Researcher: The target is a bacterial HPr domain-containing protein: MIRQQIIIQNKLGLHTRAAAKLVDVAKRYESNIELIYRDRIVNAKSIMGVITLGAQKDSVVDVAIDGSDENVAFEALQKLVNEKFGED

The starting binder is a nanobody, numbered sequentially along its chain: ELQLVESGGGLVQAGGSLTVSCAASGFIIRTSVMGWSRQAPGKERELVAAINPRGRTFYADTVKGRFTISRDNAKNTLYLQMNSLKPEDTAMYYCAKQNDSSRKDTYYWGQGTQVTVSG

A model of the two together, with the target as the first chain:
């Protein structure tokens, strides 16, 4: 199991387009993937959960990943965040 | 055991208003991420509105300012108030609950309620 922090770096945060990209990446992996922000735990494979999370630029979001592919799943999510969801 | 039952759809004139409801059983709406999606004939299902346990909402640009998602936690019921309806809003409206597990694509869906806007 992985529990790590990511810091949202794109100007608009986890808005509609960025949220959709996060969900698309998360859906590629078998692991259970959760985002934790401001007492909220959401299913990272759910656009409804991710889009309602409200994470903005510089928000610190915990990622909890549990499964056989958890390491590659985290690497993919971190890369997406580091690339600012292809924005900016 | 988990059920979502939509109701309140119908035929309404353009410019009119309608509220659709989603009665939930087998789980507590207040602690769940809930939403409404719609699907028009020949089109993909699109997310219309969502609400999280803290009350944070999302609305699609096409409905923002006209639609309001809300819930009655005592009745365990989700609502979508639709105002200033347009023919383009004609669709089957589905209630959705986010599944707690992310190992598979896991929305729970209701059967849907038809909204038809004439004009």
């Amino acid at each position: 199991m992985i529990r790590q922090q990511i810091i949202i770096q794109n100007k608009l945060g986890l808005h509609t387009r960025a949220a959709a990209k996060l969900v698309d990446v998360a859906k590629r992996y078998e692991s259970n993937i959760e985002l934790i922000y401001r007492d909220r735990i959401v299913n990272a494979k759910s656009i409804m959960g991710v889009i309602t999370l409200g994470a903005q630029k510089d928000s610190v979001v915990d990622v909890a990943i549990d499964g056989s592919d958890e390491n590659v799943a985290f690497e993919a999510l971190q890369k997406l965040v580091n690339e600012k969801f292809g924005e900016d | 055991e988990l059920q979502l039952v939509e109701s309140g759809g119908g035929l309404v004139q353009a410019g009119g208003s309608l509220t659709v409801s989603c009665a939930a059983s087998g789980f507590i709406i207040r602690t769940s991420v809930m939403g409404w999606s719609r699907q028009a004939p020949g089109k993909e299902r699109e997310l219309v509105a969502a609400i999280n346990p803290r009350g944070r909402t999302f609305y699609a640009d096409t409905v923002k300012g006209r639609f309001t998602i809300s819930r009655d936690n005592a009745k365990n019921t989700l609502y979508l108030q639709m105002n200033s309806l347009k023919p383009e809003d004609t669709a089957m409206y589905y209630c959705a609950k986010q599944n707690d597990s992310s190992r598979k694509d896991t929305y729970y869906w209701g059967q849907g309620t038809q909204v038809t806007v004439s004009g």

How does it sit?

Modeller: Structures and outcomes here are computed, not measured, with each effect drawn from comparing how modelled interfaces score. The binder's V33, L47, A50, A96 and Y107 surround target M48, on a helix. CDR2 lies against target R40, I51 and T52, while CDR3 hydrogen-bonds to target N32, N43, K45 and S46, often through its backbone.

Researcher: What do F58M and R103K do? Binder F58 rests on target I51, while R103 touches target N32 and forms a salt bridge with D66.

Modeller: Predicted affinity falls sharply, and no reliable pose emerges. Lysine keeps the charge, so arginine's shape or the aromatic ring may matter, but the effects can't be separated.

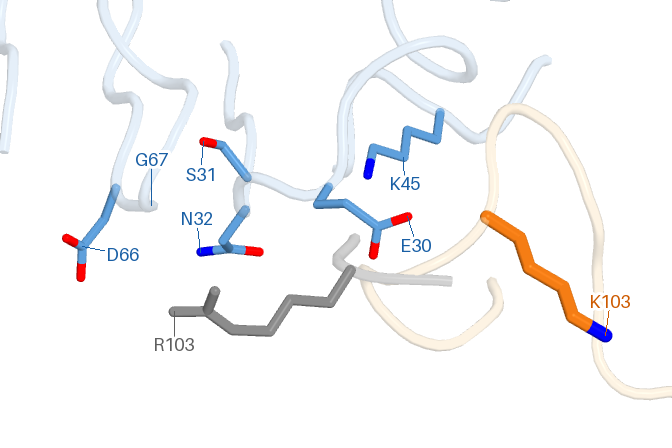
R103K overlaid on the earlier pose, with the old side chain gray, the new one orange, and target residues including N32 and D66 blue. The close-ups each come from a single predicted structure, whose polar contacts are dashed; the description keeps to bonds found in a majority of the models.

Researcher: And P53M with S102V? P53 touches target R40, and S102 hydrogen-bonds to target N32, I33 and K45.

Modeller: This design ranks far lower than the start and can't be placed with confidence. Losing either proline's rigidity or serine's hydroxyl could unsettle a binding loop.

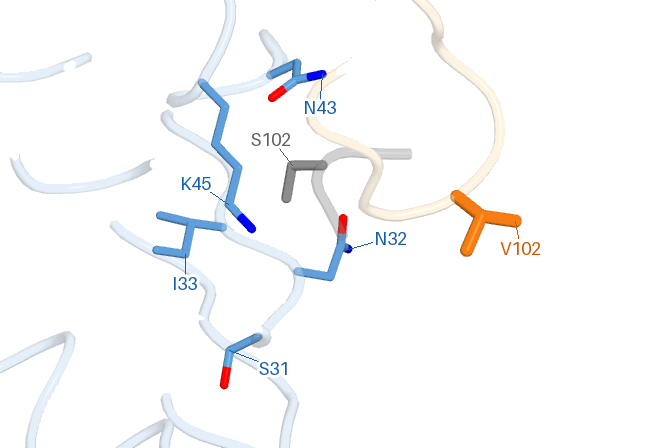
S102V overlaid on the earlier pose, near target N32, I33 and K45.

Researcher: What about R54D and Y107D? R54 contacts target R40 and the R38 backbone. Y107 lies against target S46 and M48, bonding to S46 and the backbone of I47 and M48.

Modeller: Predicted affinity rises greatly, making this the working design. D54 still touches target R40, and D107 keeps the bond to target S46 and contact with M48. An acid plausibly suits R40 better than another arginine does, and aspartate is well suited to the start of a helix. Either mutation could drive the gain.

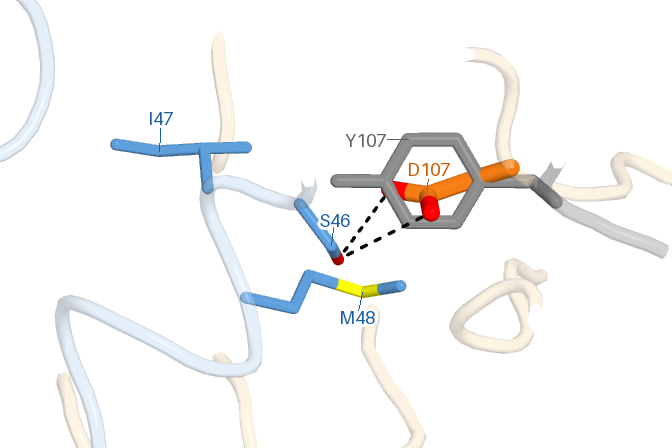
Y107D beside target S46, I47 and M48.

Researcher: How do K104G and T106G fare? The K104 backbone bonds to target N43, while T106 has no lasting contact.

Modeller: The pair scores above the working design and is carried forward. G106 now makes the backbone bond to target N43, and G104 only grazes target K45. Glycine's flexibility may help CDR3 settle against the surface.

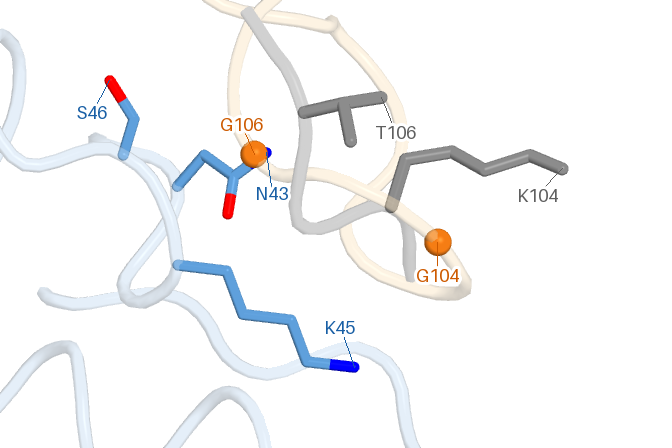
K104G and T106G with target N43, K45 and S46.

Researcher: What comes of V33S with S102P? V33 touches target M48 and G49, and S102 bonds to target N32, I33 and K45.

Modeller: A large fall in predicted affinity. S33 bonds to target R40 and T52, but P102 loses serine's bonds and meets target E34 instead, and CDR2 loses some hold on target T52. Proline may distort CDR3, though this pair doesn't isolate it.

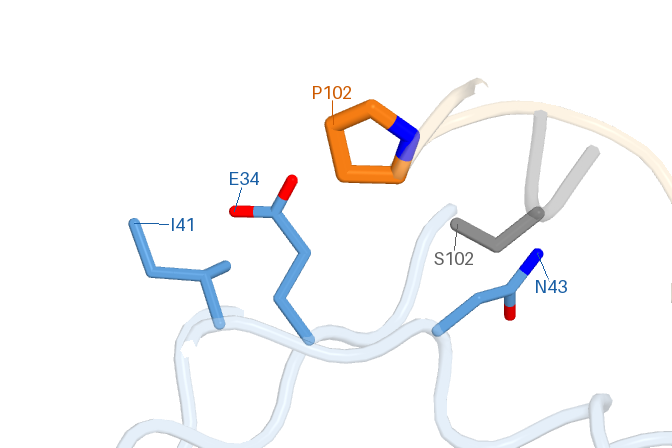
S102P near target E34, I41 and N43, with the old binder overlaid on the new pose.

Researcher: And G35Y with R103H? G35 grazes target M48, and R103 now rests on target N32.

Modeller: That scores far below the working design, with no dependable pose. One possibility is that tyrosine crowds the space target M48 occupies.

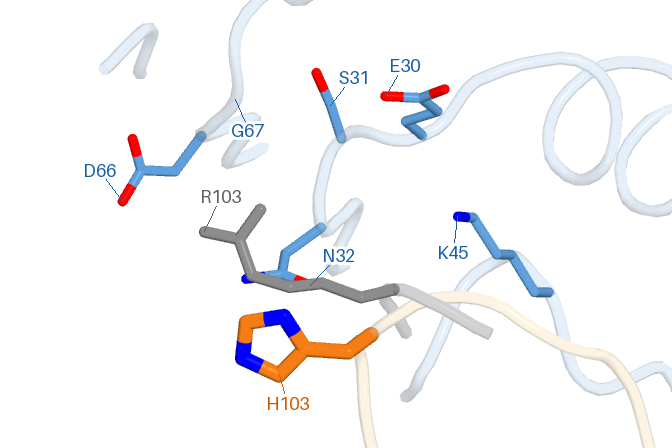
R103H with target E30, N32 and D66.

Researcher: Suppose V33S comes with N99T. V33 touches target M48 and G49, and the N99 backbone bonds to target N43.

Modeller: The design ranks higher, and both mutations are kept. S33 still meets target M48 and T99 retains the backbone bond. Binder L47, Q98 and W109 gain contacts with target I51, V42 and M48 respectively, suggesting a subtle reseating. It also makes proline the likelier culprit in the earlier V33S pair.

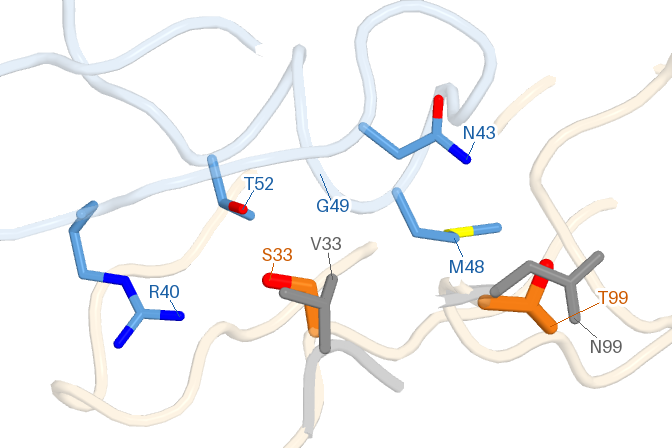
V33S and N99T with target N43, M48 and G49.

Researcher: What about F58Y and G106T? F58 lies on target T16 and I51, and G106 bonds backbone to backbone with target K45.

Modeller: Predicted affinity falls steeply, leaving the pose uncertain. The added hydroxyl may fit poorly near target I51, or branched threonine may strain the loop.

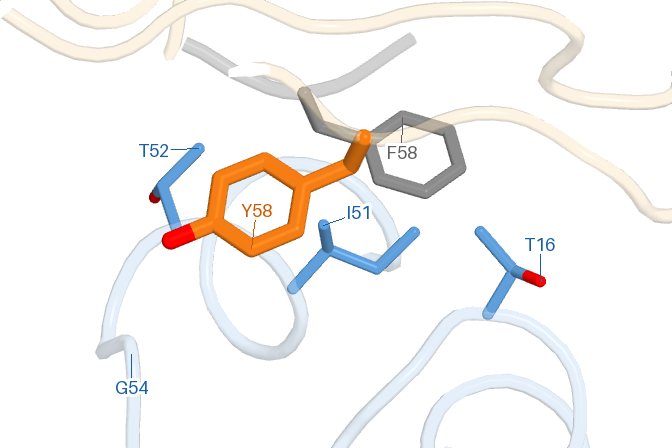
F58Y beside target T16, I51 and T52.

Researcher: And Q98D with T99N? Q98 lies across target V42, N43 and S46 and bonds to the N43 backbone. T99's backbone also bonds to that asparagine.

Modeller: They rank far lower. N99 keeps its bond, but D98 only brushes target S46, M48 and G49. Aspartate is probably too short to replace glutamine, though reverting position 99 may contribute.

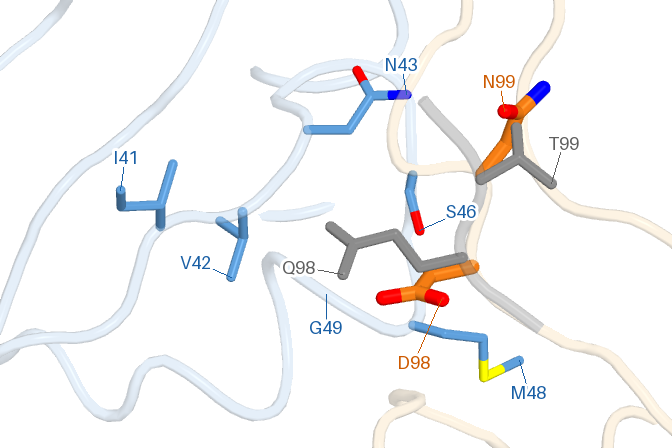
Q98D and T99N with target V42, N43 and S46.

Researcher: What happens with G35N and D100M? G35 lightly contacts target M48, as D100 does target N43.

Modeller: The result scores well below the working design and has no trustworthy pose. Those faint contacts explain little, though position 35 may lack room for a side chain.

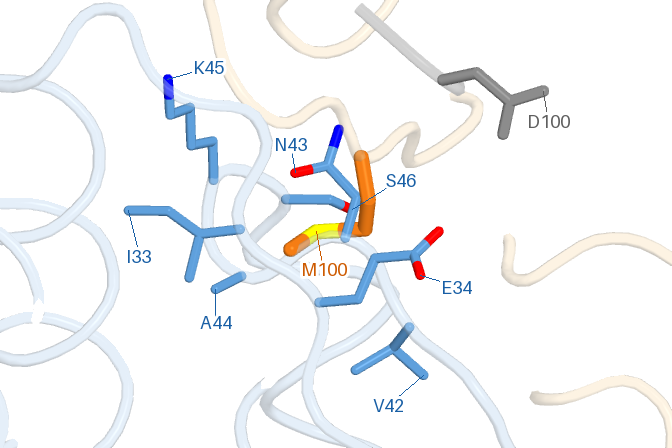
D100M overlaid on the earlier pose, near target E34, V42 and N43.

Researcher: How about S101G and G106A? Their backbones bond to target N43 and K45, respectively.

Modeller: Predicted affinity is essentially level, so the working design stays. Both bonds survive, and A106 adds contact with target N43, K45 and S46 without evident benefit. These positions seem to work mainly through their backbones.

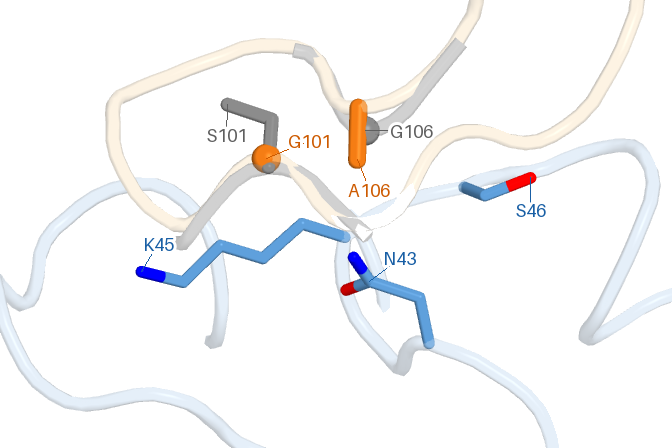
G106A and S101G with target N43, K45 and S46.

Researcher: And Q98V with S101K? Q98 spans target V42, N43 and S46, and S101 has its backbone bond to target N43.

Modeller: This one ranks much lower. K101 keeps the bond, but V98 hardly reaches the target, and CDR2 loses contacts with target R40 and T52. As with aspartate, losing glutamine's reach and amide is a likely cause.

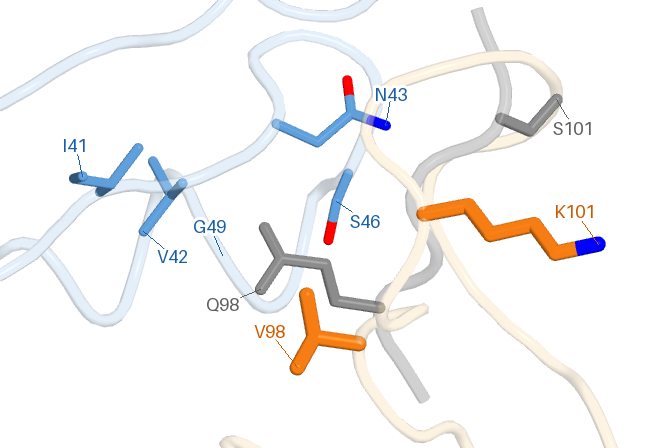
Q98V and S101K with target V42, N43 and S46.

Researcher: What do D105E and D107Y do? D105 forms a salt bridge with target K27. D107 touches target M48 and bonds to S46 and the I47 backbone.

Modeller: Predicted affinity falls a long way, with no clear pose. That fits a preference for aspartate at 107, though the longer acid at 105 could also hurt.

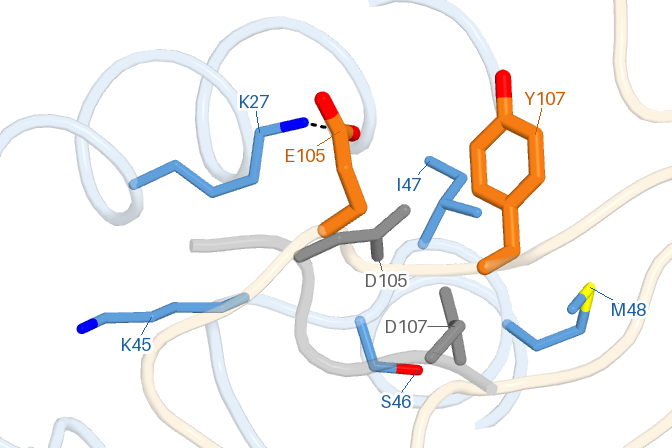
D107Y and D105E with target K27, S46 and M48.

Researcher: And R56S with D100Y? R56 lies along target T52 and G54, while D100 skims target N43.

Modeller: The design scores far below the working one. Y100 gains contact with target V42 and a bond to the I41 backbone, but S56 holds nothing steadily, and binder N52 loses its packing and backbone bond with target T52. The new contacts apparently can't compensate for a disturbed CDR2.

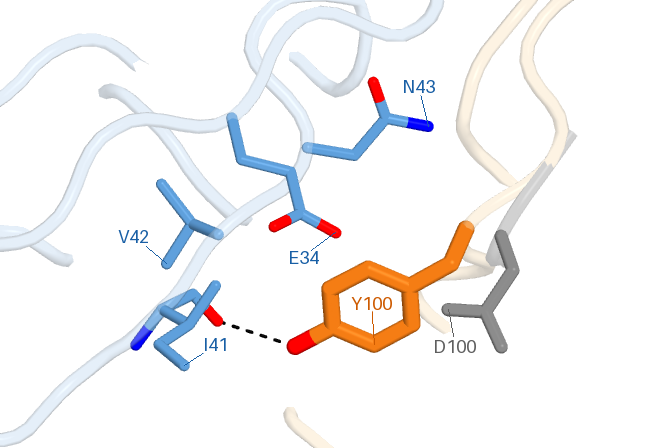
D100Y beside target I41, V42 and N43.

Researcher: What about S102P with D107E? S102 touches target N32 and bonds through its backbone to K45. D107 holds target S46, I47 and M48.

Modeller: Predicted affinity falls heavily. Both new residues keep those contacts, so the local picture doesn't explain it. Binder S33 and W109 lose target M48, hinting that a stiffer loop or longer acid shifts the fit.

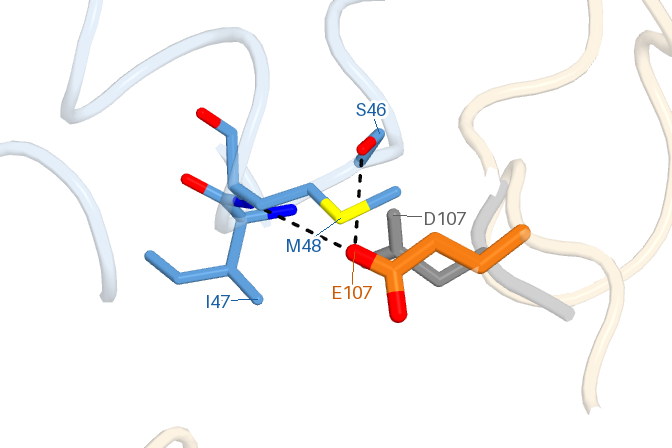
D107E beside target S46, I47 and M48.

Researcher: And A50S with G104I? A50 just reaches target M48, I51 and T52, and G104 brushes target K27 and K45.

Modeller: They rank far lower, and the binder's placement is unresolved. Serine may be too polar for that largely hydrophobic patch, or isoleucine may block a turn that glycine allows.

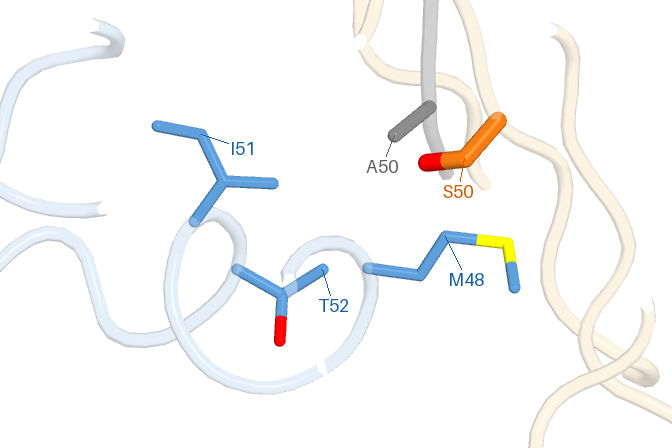
A50S near target M48, I51 and T52.

Researcher: How do A50T and D107V fare? A50 borders that same patch, and D107 bonds to target S46 and the I47 backbone.

Modeller: The pair scores far below the working design, without a credible pose. Valine's side chain can't make those bonds, which is a plausible cause, although threonine may also crowd position 50.

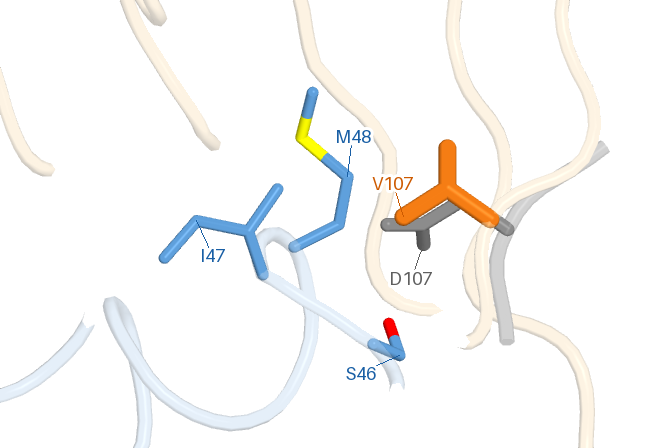
D107V overlaid on the earlier pose, beside target S46, I47 and M48.

Researcher: And G35L with R103G? G35 grazes target M48, and R103 now forms a salt bridge with target E30.

Modeller: Predicted affinity falls sharply, and no pose is convincing. Glycine can't form the salt bridge, and leucine may crowd target M48. Either could be responsible.

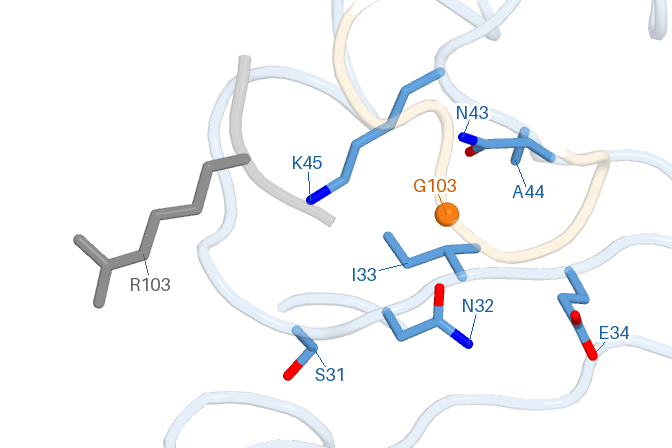
R103G overlaid on the earlier pose, near target N32, N43 and K45.

Researcher: Which design comes out best overall?

Modeller: The one carrying V33S, R54D, N99T, K104G, T106G and Y107D. It ranks far higher than the start and has a confidently predicted interface: ELQLVESGGGLVQAGGSLTVSCAASGFIIRTSSMGWSRQAPGKERELVAAINPDGRTFYADTVKGRFTISRDNAKNTLYLQMNSLKPEDTAMYYCAKQTDSSRGDGDYWGQGTQVTVSG

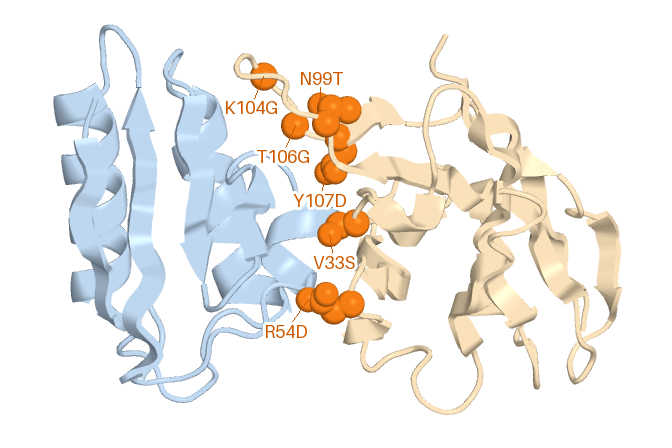
The final complex, with the target pale blue, the binder pale orange, and side chains that differ from the start as orange spheres.

Researcher: So what does this target want from a binder?

Modeller: The mutations come in pairs, so preferences at single positions are inferences. The predictions favor a pocket for target M48, lined by binder S33, L47, A96 and W109, with G35 and A50 left small. Beside it, binder F58 covers target T16 and I51, while N52 and R56 hold target T52.

They also favor complementary charges: binder D54 against target R40, D105 against target K27, and R103 against target E30. CDR3 does best with a short acid at 107 for target S46 and the I47 backbone, and glutamine at 98 to reach target V42 and N43. Small residues at 101, 102, 104 and 106 appear to let its backbone follow target N43 and K45.

The predictions argue against bulk at binder position 35, proline at 102, shorter side chains at 56 or 98, and replacing D107. Even conservative mutations such as F58Y, R103K and D107E appear only in designs that rank far lower, so similar chemistry may not be enough when the shape changes.